# Side-chain replacements in a nanobody against a MarR family regulator

The target was a DNA-binding MarR family transcriptional regulator from Bacteroidota.

Target sequence: MKEKTIDYVLRATWMAVQKMYNEEAGKKGSTMATGFALISIDPEEGTSSTALGPKMGMEATSLSRTLKTMEEKGLIERKPNPLDGRGVIIHLTEFGKEMREFSKNVVLQFDEAVKEEVSPEELQTFKNVAHTILELINSKKIYNTEKIS

Starting nanobody, numbered sequentially rather than by an antibody scheme: QVQLQESGGGLVQAGGSLRLSCATSTHPLSLANFAWFRQAPGKEREFVAVLDWLVGSTDYANSVKNRFTISRDNAKNTVYLQMNSLKPEDTAVYYCAARESDLGGLKSSEGYNWGQGTQVTVSS

Computed backbone of the complex, before any changes:
């Protein structure tokens, strides 16, 4: 029996989306990672550096490198956190706010293009399937066959 | 329009525990993030905890880390906030919040729909 595995479909789809996002961001000298970071930062109050990693799915060291590059490009500023002497608050510059809006539009254009080809019912089914897969993974039961020991 | 209903607030002594619940009339997968915020008298509303419903990732304000836990029950369309080791400084009206868009800041109040709030009072 020959059929694509669920892993192959997920990986192929996301890799294509990543390539497309990086190409589009590249038109303005940016990257997908930079765009997601910009979107995740509060444009008015800023966001603590420790809050950004989990939503982006990034390790602390990869996030640190992305933020350093963003600061060098004038997209963000780091300010001391007045409530936590060891933390910093990441604030968008005016250029950072412009690039944040560009990044949001890149995501929205993709989202709208897909919605024109796929019904709301199909999209809800897709989200339900993704949720079920994530719950199964998070239960840690896929490779752990000993339930009683 | 998202409808949110908090419950579980009350009076508790310092060091005690309380669990807040937030029921939603909207299917949770139609929403991107659920969060708890709080507002003490005379202060601005502040972020407490956030949960991404699809991915299941969570984050917390520094002041509540390791004491508060946000969680969910998908079958009941309910989000919880377990609050342990409560302090008088935790006294506030606690708000459940949800938003449809994933295109906002992690701890930002931007774009949230809000519940009515539930009072939590921690006596010393």
């Amino acid at each position: 029996m020959k059929e694509k595995t669920i892993d192959y479909v997920l990986r192929a789809t996301w890799m294509a989306v990543q390539k497309m996002y990086n190409e589009e961001a590249g038109k303005k000298g940016s990257t997908m990672a930079t765009g997601f970071a910009l979107i995740s930062i509060d444009p008015e109050e800023g966001t603590s550096s420790t809050a950004l990693g989990p939503k982006m799915g990034m390790e602390a060291t990869s996030l640190s490198r992305t933020l350093k590059t963003m600061e060098e490009k004038g997209l963000i500023e780091r300010k001391p956190n007045p409530l936590d002497g060891r933390g910093v608050i990441i604030h968008l510059t005016e250029f950072g706010k412009e690039m944040r809006e560009f990044s949001k539009n890149v995501v929205l254009q993709f989202d709208e293009a897909v919605k024109e080809e796929v019904s709301p019912e199909e999209l809800q089914t897709f989200k339900n399937v993704a949720h079920t897969i994530l719950e199964l993974i998070n239960s840690k039961k896929i490779y752990n066959t000993e339930k009683i020991s | 329009q998202v409808q949110l209903q908090e419950s579980g607030g009350g009076l508790v002594q310092a060091g005690g525990s309380l669990r807040l619940s937030c029921a939603t009339s909207t299917h949770p997968l139609s929403l991107a993030n659920f969060a708890w915020f709080r507002q003490a008298p005379g202060k601005e509303r502040e972020f407490v905890a956030v949960l991404d419903w699809l991915v299941g990732s969570t984050d917390y304000a520094n002041s509540v880390k390791n004491r508060f836990t946000i969680s969910r029950d998908n079958a009941k369309n309910t989000v919880y906030l377990q609050m342990n080791s409560l302090k008088p400084e935790d006294t506030a009206v606690y708000y459940c919040a949800a938003r449809e868009s994933d295109l906002g800041g992690l701890k930002s109040s931007e774009g949230y729909n809000w519940g009515q709030g539930t009072q939590v009072t921690v006596s010393s």

Nothing was tested at the bench; all structures and effects on binding were computed predictions.

## Round 1

The nanobody received three replacements: N to E at position 33 (CDR1), D to N at position 59 (CDR2) and R to W at position 99 (CDR3). Together they were predicted to destabilize the complex severely. Binder N33 and R99 had made no lasting contact with the target, and D59 had only grazed target A51, yet the variant could not be placed reliably. The contacts did not explain this, although these residues may have supported the shape of the loops. The starting design remained the template, the design on which the next replacements were made.

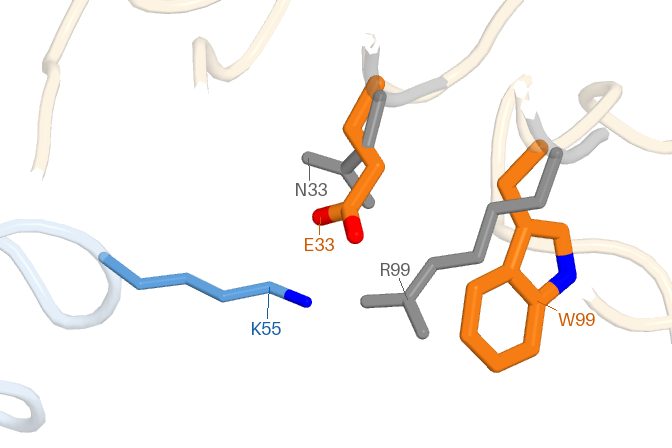
R to W at position 99 and N to E at position 33, overlaid on the template's pose with target K55; old side chains are gray, new ones orange and target residues blue. These views use one predicted model apiece and draw its polar contacts as dashes; the description keeps to bonds found in a majority of the models.

## Round 2

Replacing S with T at position 109, in CDR3, was predicted to stabilize the complex. Both residues merely brushed target D42, and the contacts changed elsewhere. Binder V55 gained a backbone hydrogen bond to target N138, and binder E110 settled against target P43. Meanwhile, binder N74 lost its hydrogen bond to target H131, and binder L106 stopped packing against target K55. Threonine's branched side chain restricts the backbone, which may have adjusted how the loop sat. T109 entered the template.

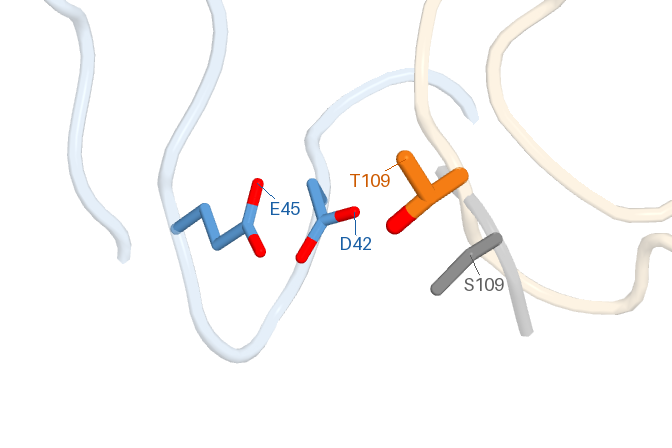
S to T at position 109, with target D42 and E45.

## Round 3

This round combined L to D at position 29, in CDR1, with L to N at position 54 and G to S at position 56, in CDR2. The set was predicted to stabilize the complex. Both binder leucines had rested against target H131. Afterwards D29 only skimmed it, while N54 kept the contact with target L134. Binder S56 lightly touched target N138, to which binder V55 lost its backbone hydrogen bond.

The main new contacts came from the binder's unchanged W53, which now lay against target A130, H131 and L134. Removing the leucines may have let its broad ring reach this helix, but no single replacement could be credited. All three were carried forward.

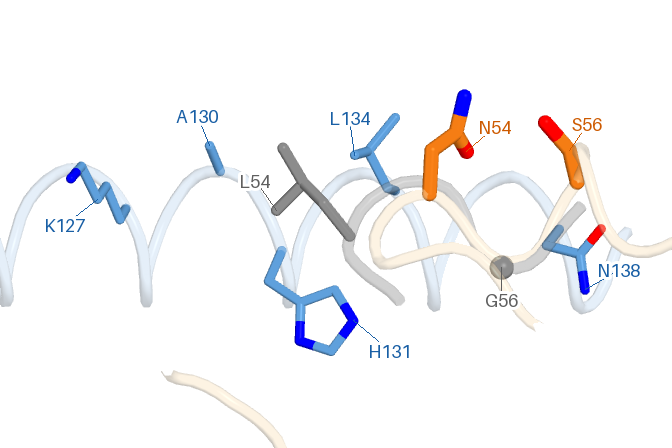
L to N at position 54 and G to S at position 56, with target K127, A130, H131, L134 and N138.

## Round 4

N to I at position 54, paired with S to G at position 108 in CDR3, was predicted to destabilize the complex greatly. Binder I54 made only glancing contact with target H131 and L134, and G108 lacked the hydroxyl with which serine could hydrogen-bond to target D42. The nanobody shifted, its W53 losing target A130 and L134 and its V55 losing target N138. With both loops disturbed, either replacement could have been responsible. Neither was kept.

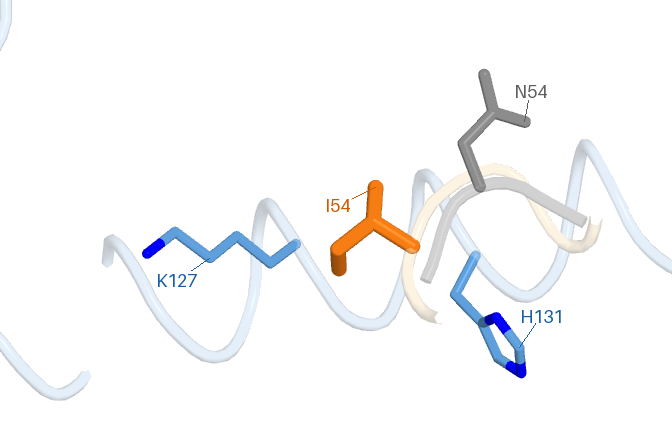
N to I at position 54, with the template overlaid on the variant's pose and target K127 and H131 drawn.

## Round 5

A single CDR3 replacement, L to T at position 103, was predicted to cause a large destabilization. The leucine had nestled against target I39, V107 and L108, a hydrophobic patch formed by helical residues. With threonine, no dependable binding mode emerged. The shorter, more polar side chain probably could not cover this patch, which suggested that L103 was an anchor. The template retained it.

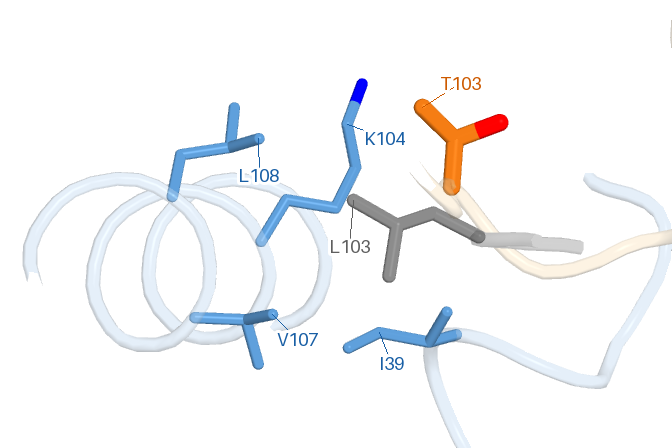
L to T at position 103, with target I39, K104, V107 and L108.

## Round 6

The replacements were S to A at position 56 and E to P at position 110, and the prediction was a strongly destabilized complex. Binder S56 had only grazed target N138, whereas E110, in CDR3, had packed against target P43 and formed a salt bridge with target R100. The variant's placement was uncertain. Proline removes the charge and constrains the backbone, making it the likelier cause, though it was not tried alone. The template was unchanged.

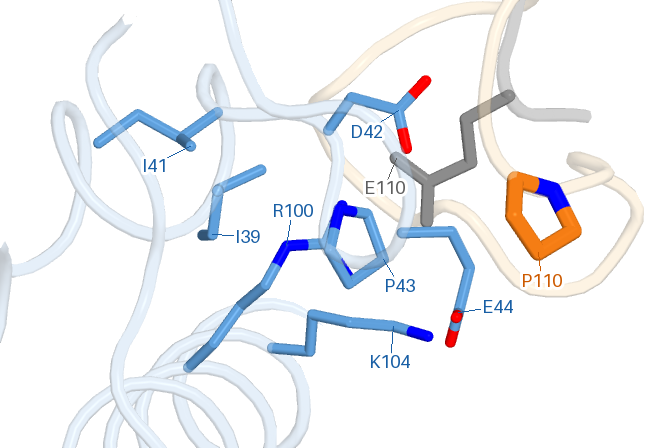
E to P at position 110, with target residues including D42, P43 and R100.

## Round 7

On its own, V to G at position 55 in CDR2 was predicted to destabilize the complex sharply. Valine had packed against target N138, which glycine hardly reached. Losing the side chain probably cost that packing, and glycine's flexibility may also have loosened the loop carrying binder W53. V55 stayed in the template.

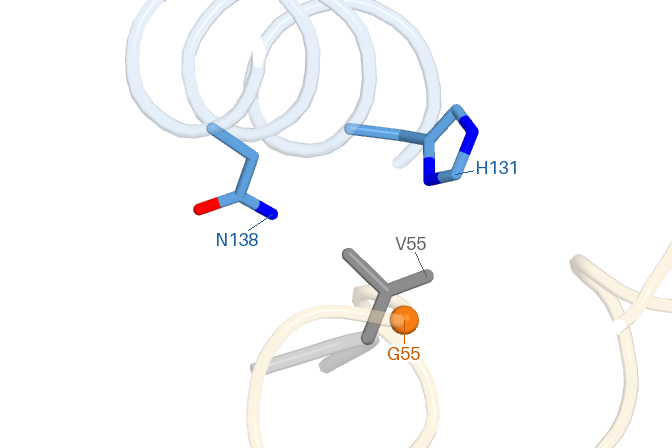
V to G at position 55, with target H131 and N138.

## Round 8

N to Y at position 54, G to S at position 105 and T to D at position 109 were jointly predicted to destabilize the complex by a wide margin. Binder Y54 packed against target K127, H131 and L134, with a hydrogen bond to the backbone of K127 and a backbone hydrogen bond to H131. In CDR3, S105 leaned on target D42, while D109 had no lasting contact.

However, the nanobody moved, and its W53 lost its packing against target A130 and H131, along with its own backbone hydrogen bond to H131. Tyrosine may have competed with tryptophan for the same helix surface, so that its new contacts displaced more useful ones. The set was discarded.

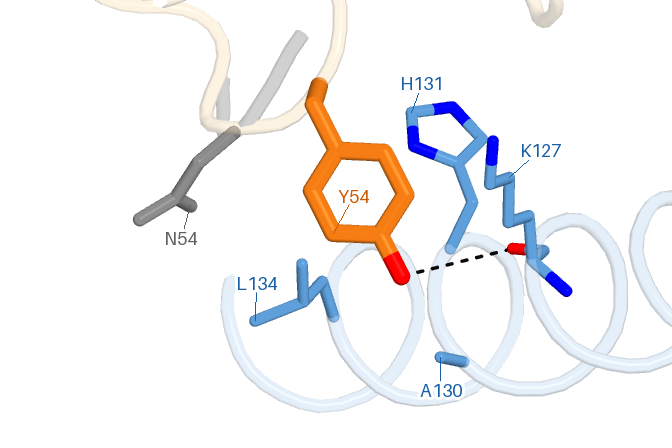
N to Y at position 54, with target K127, A130, H131 and L134.

## Round 9

With S to F at position 56 and G to D at position 105, the complex was predicted to be heavily destabilized. Binder S56 had brushed target N138, and binder G105 had brushed target I39 and S40. The variant had no reliable placement. A bulky ring in CDR2, or an added negative charge near target D42, might have been unfavorable, but the slight earlier contacts could not settle this. The template stood.

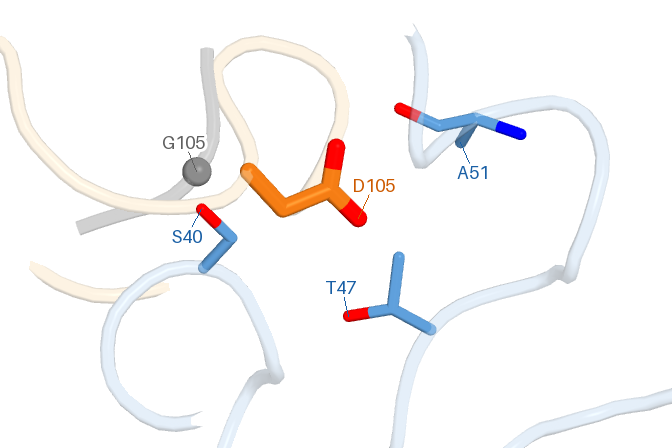
G to D at position 105, overlaid on the template's pose with target S40, T47 and A51.

## Round 10

D to N at position 29 and N to S at position 54 were predicted to destabilize the complex. Binder N29 packed against and hydrogen-bonded to target H131, which aspartate had only skimmed. Position 54 exchanged its packing against target L134 for a backbone hydrogen bond to target N138. Exposed hydrogen bonds compete with water, so the new ones may not have repaid the lost packing. The template kept D29 and N54.

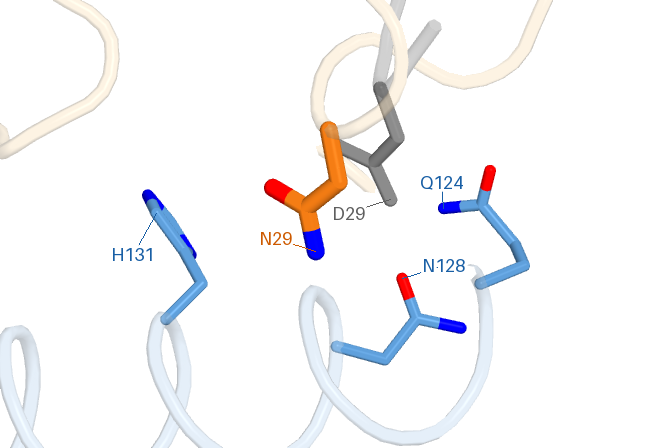
D to N at position 29, with target Q124, N128 and H131.

## Round 11

Two serines were replaced, S to G at position 56 and S to G at position 108, and a major destabilization was predicted. Binder S56 had barely met target N138, but binder S108 had both packed against and hydrogen-bonded to target D42. No convincing arrangement was found for the variant. Since earlier templates had accommodated G56, suspicion fell on position 108, which had also been changed in round 4. Both serines were retained.

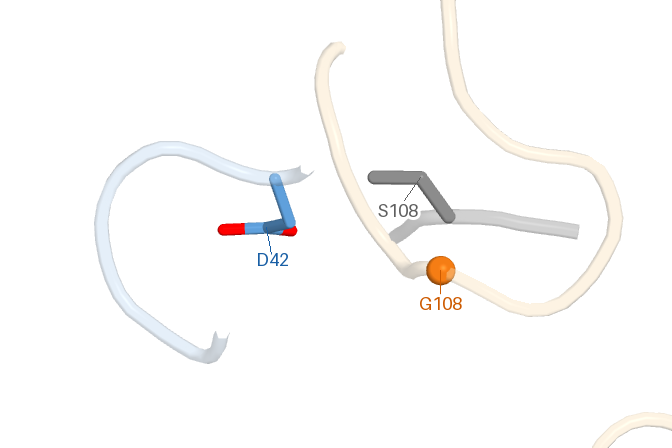
S to G at position 108, overlaid on the template's pose with target D42.

## Round 12

Adjacent CDR3 replacements, S to I at position 108 and T to S at position 109, were predicted to destabilize the complex severely. Both original residues had touched target D42, T109 only lightly, and the variant could not be positioned with confidence. Isoleucine offers a carboxylate no side-chain hydrogen bond, and S109 reversed the favorable change of round 2, so both may have contributed. Neither was adopted.

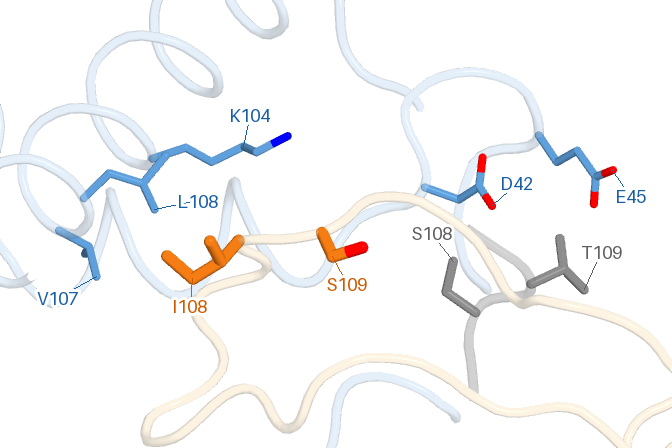
S to I at position 108 and T to S at position 109, overlaid on the template's pose with target residues including D42, E45 and K104.

## Round 13

Two CDR3 replacements, G to A at position 104 and G to N at position 105, were predicted to stabilize the complex. Binder A104 lightly touched target I39, K55 and R100, much as glycine had. Binder G105 had only grazed target I39 and S40, but N105 packed against target S40 and hydrogen-bonded to the backbones of target S40 and A51.

Asparagine's amide can both donate and accept hydrogen bonds, which suits exposed backbone groups. Replacing two glycines may also have stiffened the loop beside binder L103. The two contributions were not separated, and both replacements joined the template.

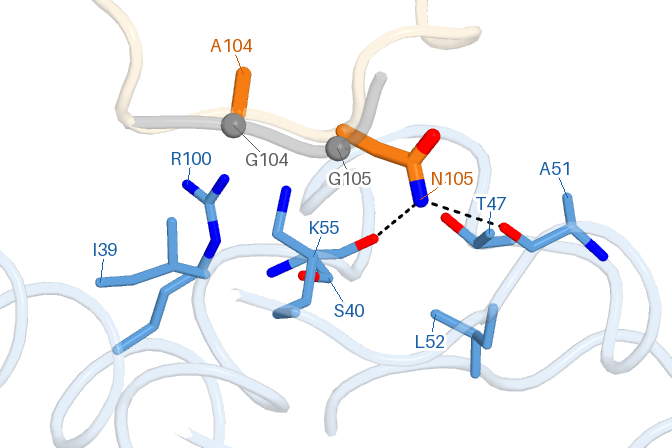
G to N at position 105 and G to A at position 104, with target residues including I39, S40, A51, K55 and R100.

## Round 14

N to K at position 54, N to Y at position 105 and S to F at position 108 gave a complex predicted to be greatly destabilized. In the template, N54 had packed against target L134, while N105 and S108 had supplied hydrogen bonds to target S40, A51 and D42. The variant's binding mode was unresolved. Large aromatic rings probably fitted poorly where small polar groups had bonded, although the lysine could also have mattered. None was carried forward.

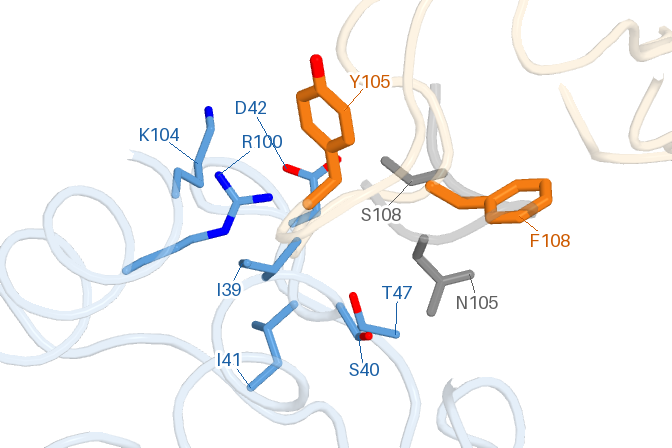
N to Y at position 105 and S to F at position 108, overlaid on the template's pose with target residues including S40, D42 and R100.

## Round 15

This variant carried N to L at position 54, S to R at position 56 and T to E at position 109, which were predicted to destabilize the complex strongly. Binder L54 only grazed target L134, against which asparagine had packed, so greater hydrophobicity brought no closer contact. Binder R56, like serine, scarcely reached target N138. Binder E109 lost threonine's light contacts with target D42 and E45, possibly through repulsion among acidic groups. These modest changes did not fully explain so large an effect. The template was left as it was.

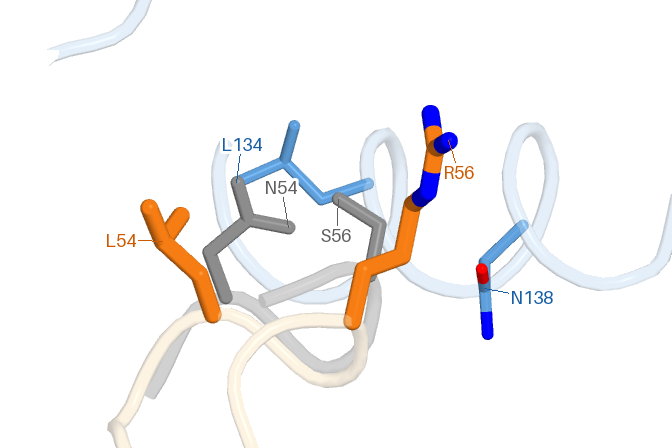
N to L at position 54 and S to R at position 56, with target L134 and N138.

## Round 16

For D to E at position 29, S to N at position 56 and T to Y at position 109, the prediction was a steep loss of complex stability. All three binder residues had been peripheral: D29 had brushed target Q124 and N128, S56 target N138, and T109 target D42 and E45. Each replacement added bulk, but without a trustworthy placement of the variant, the cause remained unclear. The replacements were dropped.

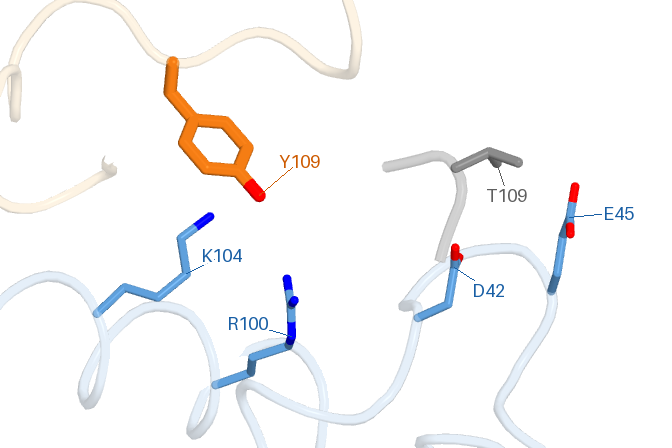
T to Y at position 109, overlaid on the template's pose with target D42, E45, R100 and K104.

## Round 17

D to Q at position 29 together with N to L at position 105 was predicted to destabilize the complex greatly. Binder D29 had made only faint contact with target Q124 and N128, whereas binder N105 had bonded to the backbones of target S40 and A51. The variant found no well-defined position. Leucine resembles asparagine in shape but lacks its polar amide, so the loss of those bonds was a plausible cause, though Q29 could not be excluded. The template was kept.

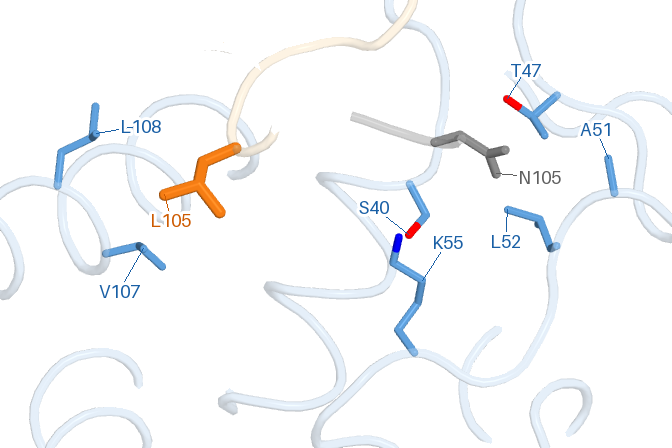
N to L at position 105, overlaid on the template's pose with target residues including S40, A51, L52 and K55.

## The final design

The best design was the template from round 13, predicted to form a far more stable complex than the starting nanobody, with a confidently modelled interface. It carried T109 from round 2, D29, N54 and S56 from round 3, and A104 and N105 from round 13.

Final sequence: QVQLQESGGGLVQAGGSLRLSCATSTHPDSLANFAWFRQAPGKEREFVAVLDWNVSSTDYANSVKNRFTISRDNAKNTVYLQMNSLKPEDTAVYYCAARESDLANLKSTEGYNWGQGTQVTVSS

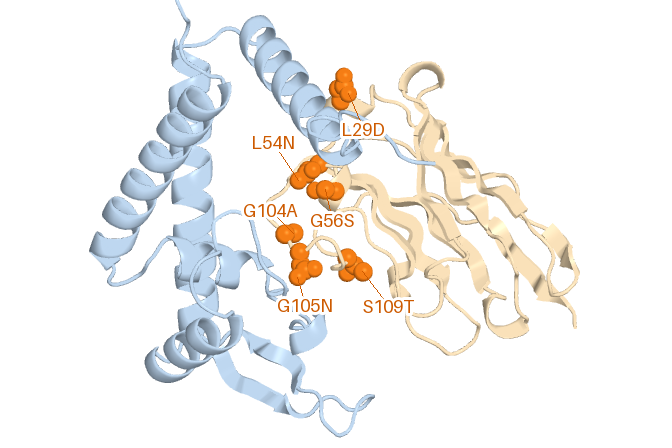
The whole final complex, with the target pale blue, the binder pale orange and side chains that differ from the start as orange spheres.

## What the predictions favored

The predictions favored a binder that held the target in two places. In CDR2, the large aromatic W53 covered target K127, A130, H131 and L134 and made a backbone hydrogen bond to H131. Beside it, the compact, polar N54 packed against target L134, and the branched V55 against target N138.

In CDR3, the hydrophobic L103 lay against target I39, K104, V107 and L108, and polar residues did the rest. The amide-bearing N105 bonded to the backbones of target S40 and A51, and the small hydroxyl of S108 suited target D42. The acidic E110 packed against target P43 and paired with target R100, despite lying near the like charge of target D42. Threonine was preferred to serine at binder position 109.

The clearest things to avoid, each tried alone, were glycine at binder position 55 and threonine at 103. Combined replacements also argued, less directly, against crowding W53 from position 54, removing the polar groups at 105, 108 or 110, and placing bulky residues at 56 or acidic or bulky ones at 109. New contacts were not favored when they came at the expense of W53's packing.